# Designing a minibinder for a YqcC family protein

The target is a YqcC family protein from Luteimonas gilva.

Target sequence: MVLPRCADNQGRAMSGLHERALASADAIETELRRIGAWRDEPLPEGAYGFRKAFAADTMAFEEWLQFVLLPRVREIVATGGAFPPRSQVGTYAIRNLDGREDCERLIGLLCEFDYLFASA

Starting binder: SFFFFFFFFGGGDLSSKEEIEEMRQLIKYLLPILKKRLKTNGDNSERIKRRIKYLEEQLRLINAAQ

The two are predicted to dock like this:
């Protein structure tokens, strides 16, 4: 058996990819909270007017994870939408976080997140 | 006011082709740095090897998509 098993019923069930992406998003949030990187307050409104990749012009990478990446993943799951066909969040995480001992697990989770899309 | 709702995870104002090229160049920049550190940092060698393997796989996937 190749599992994990996808739901096979009325076509309203989430795909295996949607289930794994949601689990990955939850793990990333848990790790952001564990290392103290999760903000309780919203970003300034102007932060969402970013023009650079990973919103590098208006927010920290950890803020981009919390306020942009995770909400987008969860929205795609909630709507049954299609994910982008590629993801390089782990690459950017290595660039920004490698060498920070408290971020080693987070980097690993983000690399695993990207691997979800590599099996196509 | 998001400008990136449909490009890639992490995309900017650039076209998806330009963003893919930026990521390819970033991987090509990171790999020699990590390979040099692997030679000089035995205590962290398994972690560094996993990062190199991840980046090489990502580079392969980007190149195959072209």
């Amino acid at each position: 058996m190749v599992l994990p098993r996808c739901a096979d019923n009325q076509g309203r069930a989430m795909s295996g990819l949607h289930e794994r992406a949601l689990a990955s998003a939850d793990a990333i949030e848990t790790e952001l909270r564990r290392i103290g990187a999760w903000r309780d307050e919203p970003l300034p409104e102007g932060a969402y007017g970013f023009r650079k990749a990973f919103a590098a012009d208006t927010m920290a990478f950890e803020e981009w994870l919390q306020f942009v990446l995770l909400p987008r993943v969860r929205e795609i799951v909630a709507t049954g939408g299609a994910f982008p066909p590629r993801s390089q969040v782990g690459t950017y995480a290595i660039r920004n976080l490698d060498g920070r001992e408290d971020c080693e697990r987070l980097i690993g989770l983000l690399c695993e997140f990207d691997y979800l899309f590599a099996s196509a | 006011s998001f400008f990136f709702f449909f490009f890639f995870f992490g995309g900017g104002d650039l076209s998806s082709k330009e963003e893919i090229e930026e990521m390819r160049q970033l991987i090509k920049y990171l790999l020699p740095i990590l390979k040099k550190r692997l030679k000089t940092n035995g205590d962290n060698s398994e972690r560094i090897k996993r990062r190199i393997k991840y980046l090489e796989e990502q580079l392969r996937l980007i190149n195959a998509a072209q």

All structures and effects on binding here are computed estimates, not measurements.

## The binder's first helix and the loop after it

Variant 1 changes F to N at position 2 and F to Y at position 5. Binder F2 rests on target F50, while F5 has no steady partner. Does predicted binding improve on the reference, the best design so far and at present the starting binder?

Result: No, it is on a par. Neither new residue holds a contact, so the one with F50 seems dispensable. The reference stays.

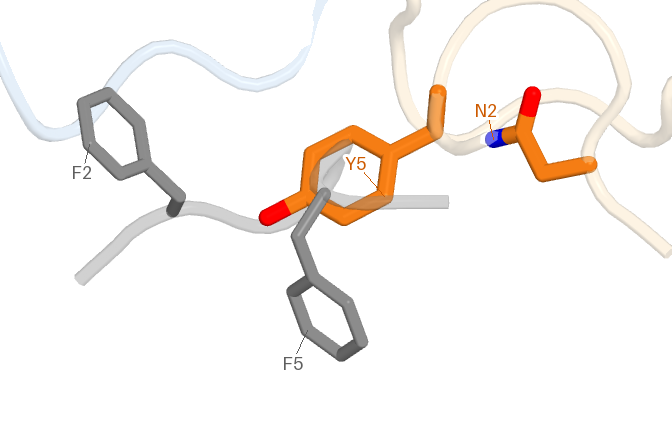
F to N at position 2 and F to Y at position 5, with old side chains gray and new ones orange; target residues, blue in these close-ups, are too distant to appear. Throughout, dashed lines are the polar contacts of just the one model drawn; the text counts only contacts that most of the models share.

Variant 2 changes G to L at position 12, a loop site with no lasting target contact. What happens to binding?

Result: The prediction is roughly unchanged. The binder shifts and L12 only grazes target R86, probably burying too little surface to matter.

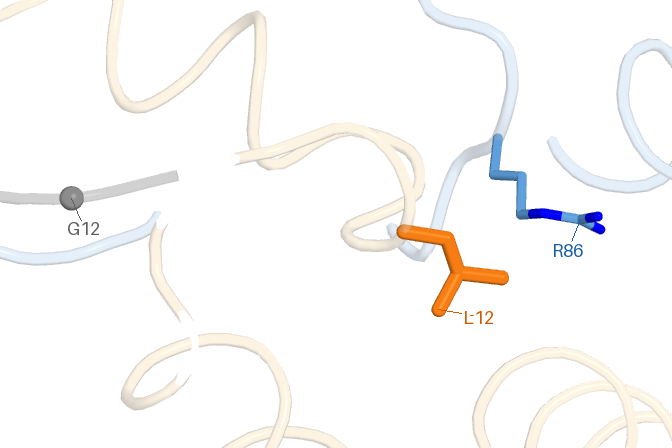
G to L at position 12 near target R86, with the old binder overlaid on the new pose.

## The second and third helices

Variant 3 changes L to R at position 55, where the third helix sits against target T91 and I94. What does this do to the interaction?

Result: It loosens greatly in the prediction, and the binder cannot be placed with confidence. A long, charged side chain probably suits this largely nonpolar patch poorly.

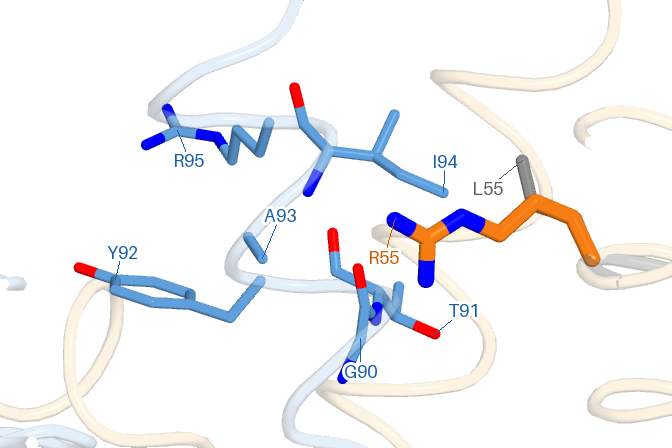
L to R at position 55, overlaid on the earlier pose beside target T91, I94 and R95.

Variant 4 changes K to N at position 53, which only brushes target Y115. What is the consequence for binding?

Result: None is predicted. N53 touches Y115 just as lightly, suggesting a peripheral site.

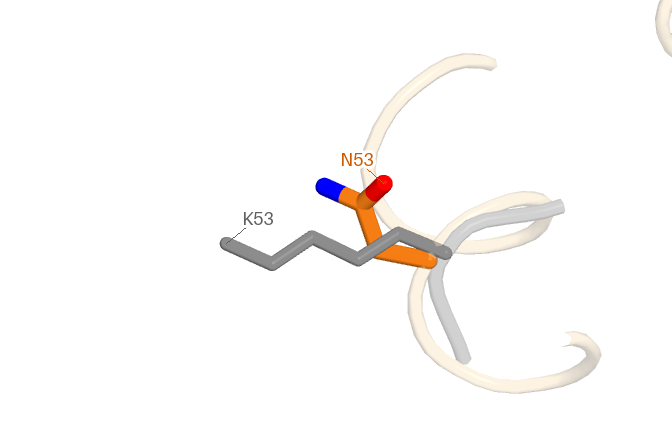
K to N at position 53, with no target residue near enough to draw.

Variant 5 changes F to Y at position 2 and L to Y at position 26. Binder F2 meets target F50, and L26, in the second helix, lies against target T91 and R95. How does binding shift, if at all?

Result: It is predicted to shift downward. Y2 loses F50, while Y26 keeps both partners. Variant 1 tolerated losing F50, so the bulkier ring at 26 is a suspect, but neither substitution is tested alone.

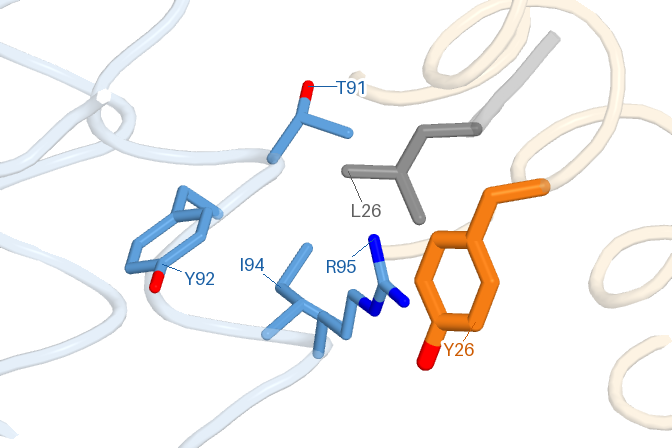
L to Y at position 26 beside target T91, Y92, I94 and R95.

Variant 6 changes R to K at position 37, where the second helix forms a salt bridge with target D98. Is it worth synthesizing for tighter binding?

Result: Likely yes, since predicted binding improves, and it becomes the reference. K37 keeps the bridge, and binder L26 gains contact with target Y92. The contacts do not clearly explain why lysine does better.

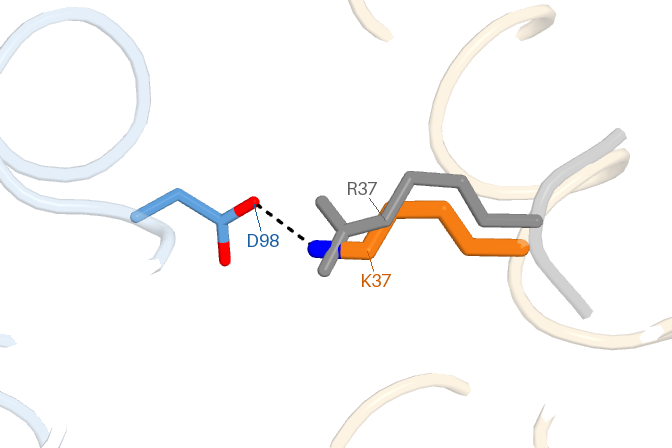
R to K at position 37 beside target D98.

Variant 7 changes E to F at position 57, a third-helix residue lying against target Y115. Does it bind better than the reference?

Result: Yes, predicted binding improves, and the substitution is carried forward with K37. F57 covers both Y115 and A118 of the target, where a nonpolar ring plausibly fits better than a carboxylate. Elsewhere, binder I27 meets target T91 and binder Q58 hydrogen-bonds to the backbone of target S87, while L26 gives up Y92.

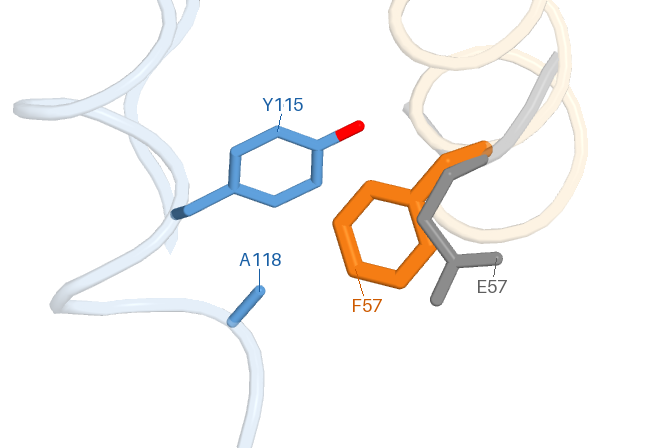
E to F at position 57 beside target Y115 and A118.

Variant 8 changes K to E at position 37 and F to M at position 57. The lysine pairs with target D98, and the ring covers target Y115 and A118. What happens if we make both substitutions?

Result: Predicted binding gets much weaker. E37 puts a negative charge next to D98, while M57 retains both partners. Repulsion replacing a salt bridge is the likelier cause, though losing the ring may contribute.

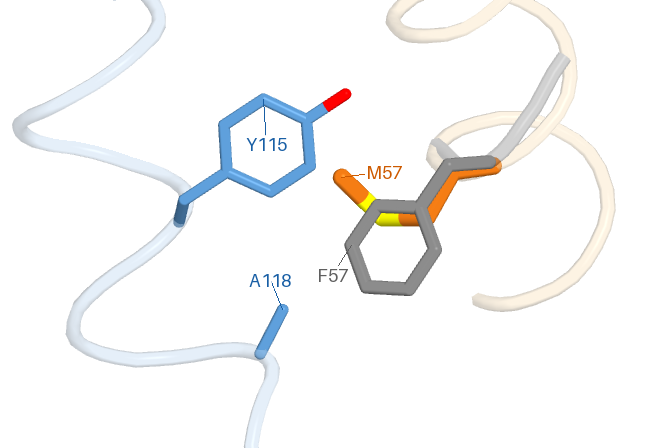
F to M at position 57 beside target Y115 and A118.

Variant 9 changes M to V at position 23, where the second helix touches target F54, Q88 and T91. What does this do to the interaction?

Result: Nothing notable; the modelled interaction holds. The shorter V23 reaches only Q88, so methionine's other contacts appear to add little. The reference keeps M23.

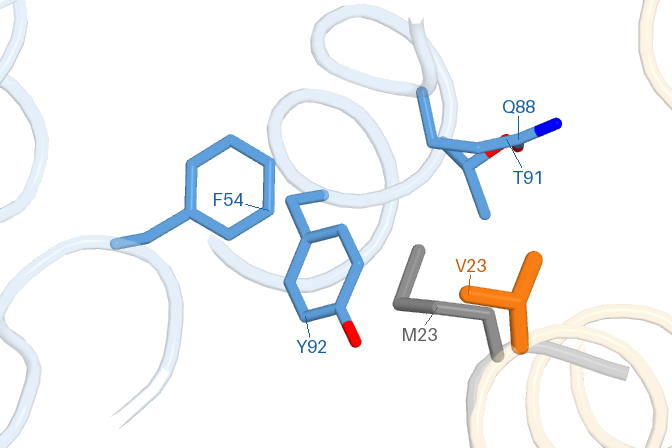
M to V at position 23 beside target F54, Q88, T91 and Y92.

## The loop and the helical face

Variant 10 changes G to W at position 12 and R to N at position 51. G12 has no steady partner. R51, in the third helix, lies against target I94 and I107 and forms salt bridges with target D98 and E104. What follows for binding?

Result: It is predicted to become stronger, and both substitutions enter the reference. The pose shifts, and W12 nestles among target W64, L69, R72, V73, P84, S87, F113 and F117, hydrogen-bonding to S87. Binder G10 gains a backbone hydrogen bond to W64, and binder L14 meets target Q88. Meanwhile, binder F9 leaves target V73, F83 and S87, and N51 keeps only I94. Filling a mostly hydrophobic pocket may outweigh the lost salt bridges, but this variant cannot separate the two substitutions.

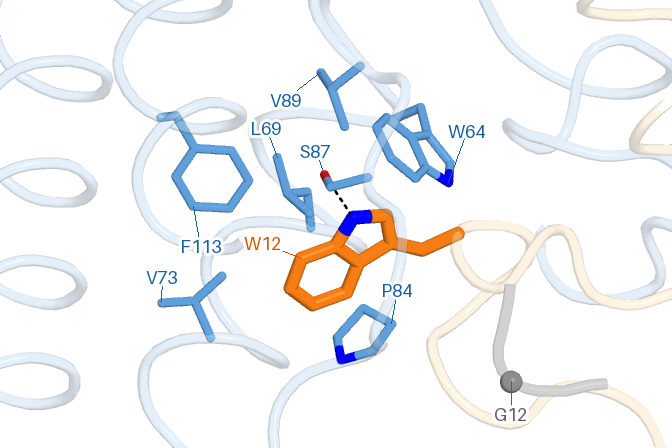
G to W at position 12 among target W64, L69, V73, P84 and F113, with the old binder overlaid on the new pose.

Variant 11 changes K to R at position 53, which is still in faint contact with target Y115. Which way, if any, does binding move?

Result: It does not move in the prediction. R53 also just skims Y115. Lysine, asparagine and arginine all appear acceptable at this edge.

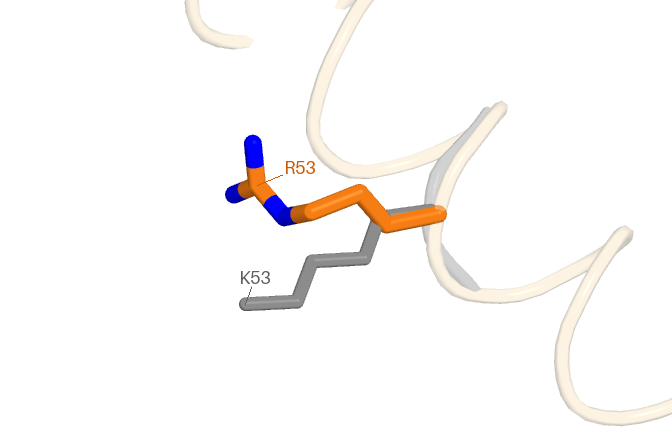
K to R at position 53, with no target residue close enough to show.

Variant 12 changes L to E at position 55, which rests on target T91 and I94. Is it worth making if tighter binding is the goal?

Result: No, it is expected to bind far worse. E55 hardly reaches either residue, and binder L26 loses T91 too. With arginine also faring badly, the site seems to need nonpolar packing and to reject either charge.

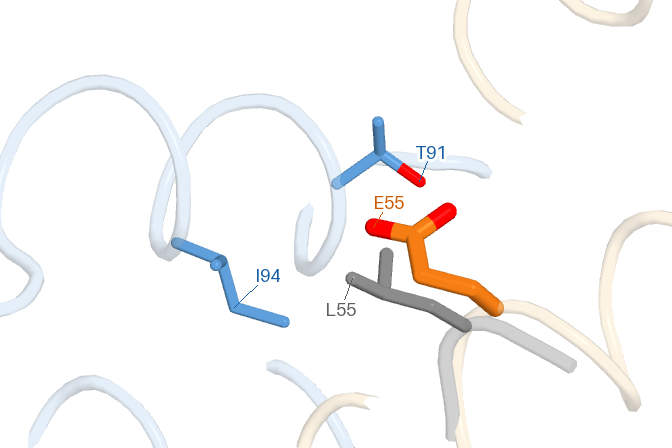
L to E at position 55 beside target T91 and I94.

Variant 13 changes L to R at position 26, which lies against target T91 and R95. Is binding improved over the reference?

Result: No, predicted binding declines sharply. R26 loses T91 and still touches R95, bringing like charges together. Repulsion and poorer packing probably both count. Leucine may suit the site because it can lie along the hydrocarbon part of R95 without adding charge.

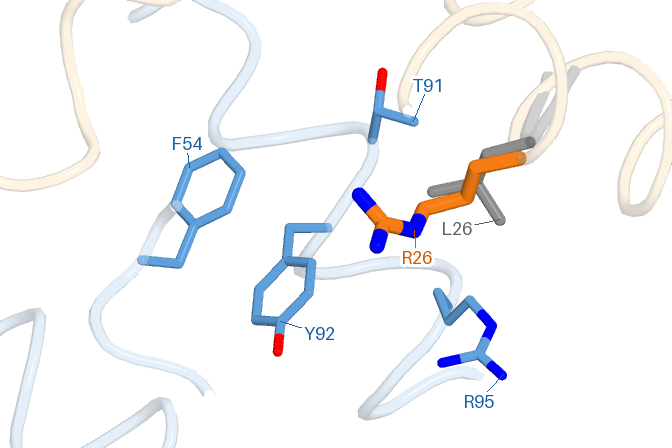
R in place of L at position 26 beside target F54, T91, Y92 and R95.

Variant 14 changes W to V at position 12, whose ring occupies the target pocket lined by W64, V73, F113 and their neighbors. What happens to binding with valine?

Result: It gets weaker in the model. V12 has no stable contact, the pose shifts, and the links from binder G10 to target W64 and binder L14 to target Q88 disappear. Since N51 is unchanged, this shows tryptophan's own predicted value. Leucine did not reach the pocket either, so a large ring seems to matter more than hydrophobicity alone.

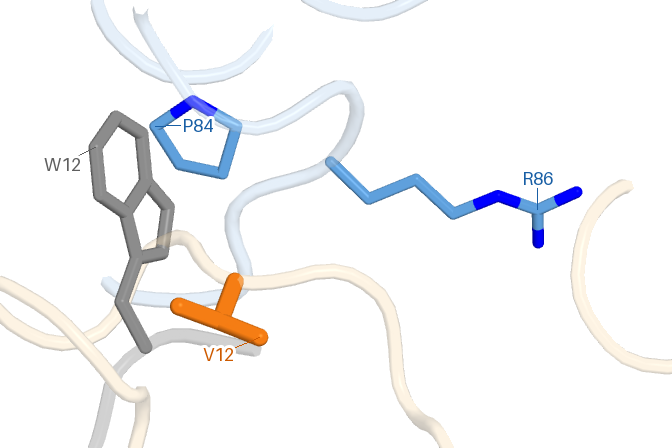
W to V at position 12 near target P84 and R86, with the old binder overlaid on the new pose.

## Around the target's R72 and R86–Q88 loop

Variant 15 changes F to P at position 6, in the first helix, and A to L at position 65, near the binder's C-terminus. Neither old residue holds a target contact. What does the pair do to the interaction?

Result: The predicted interaction holds. P6 grazes target R72, and L65 grazes target R86. In a shifted pose, binder F9 gains target L69, V73 and F83, while W12 loses L69 and both G10 and W12 lose target W64. These changes may offset each other. The reference stays.

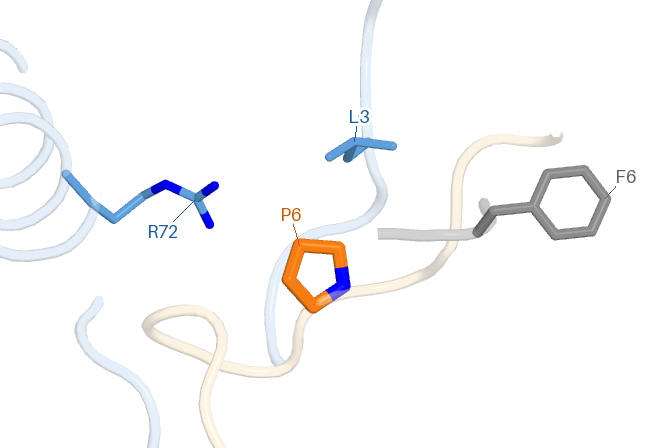
F to P at position 6 near target L3 and R72, with the old binder overlaid on the new pose.

Variant 16 changes Q to N at position 58. This third-helix glutamine lies against target Q88 and hydrogen-bonds to it and to the backbone of target S87. What consequence does this have?

Result: Predicted binding becomes weaker. N58 keeps its contacts with Q88 but loses the bond to S87. One methylene shorter, it probably cannot reach both.

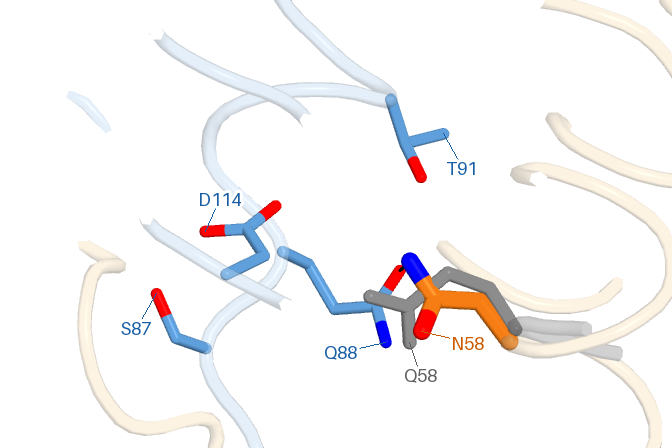
Q to N at position 58 beside target S87, Q88, T91 and D114.

Variant 17 changes I to L at position 20, a second-helix residue that now only brushes target R86. Does binding shift?

Result: No shift is predicted. L20 touches R86 just as lightly, as might be expected of a similar side chain at the margin. Binder A65 gains contact with R86, without evident benefit.

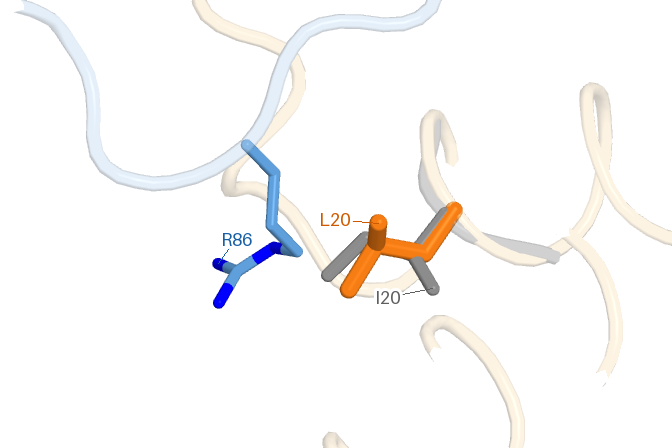
I to L at position 20 beside target R86.

Variant 18 changes F to A at position 6, which has no lasting target partner. Would synthesizing it pay off in tighter binding?

Result: Probably not; predicted binding looks unchanged. A6 has no partner either, so the ring seems unnecessary for the interface.

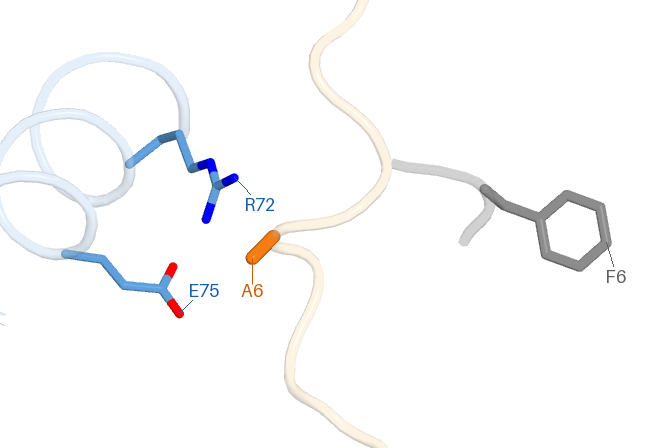
F to A at position 6 near target R72 and E75, with the old binder overlaid on the new pose.

## What this target wants from a binder

The best design is variant 10, which carries G to W at position 12, R to K at position 37, R to N at position 51 and E to F at position 57. It is predicted to bind far better than the starting binder, with a confidently modelled interface.

Best binder: SFFFFFFFFGGWDLSSKEEIEEMRQLIKYLLPILKKKLKTNGDNSERIKRNIKYLEFQLRLINAAQ

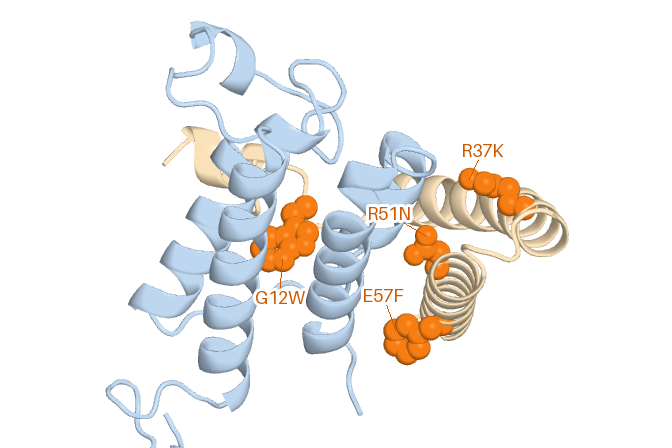
The whole complex, with the target pale blue, the binder pale orange and side chains that differ from the start as orange spheres.

The predictions favor tryptophan at binder position 12, filling the target pocket around W64, V73, F113 and F117. On the helices, they favor leucine at 55 against target T91 and I94, leucine at 26 against T91 and R95, and phenylalanine at 57 over Y115 and A118. The preferred polar partners are lysine at 37 for target D98 and glutamine at 58, long enough to reach both target Q88 and the S87 backbone.

Binder Y54 contacts target G90, T91, I94, C111, D114 and Y115 and looks central, but it is never varied. N51 comes along with W12, and its own effect is unknown. Positions 2, 5, 6, 20, 23, 53 and 65 appear more tolerant, though the substitutions tried there bring no predicted gain.

The predictions argue against either charge at 55, a positive charge at 26, a small side chain at 12 and a shorter amide at 58. An acidic residue at 37 and tyrosine at 26 also look unfavorable, though each is tested only alongside another substitution.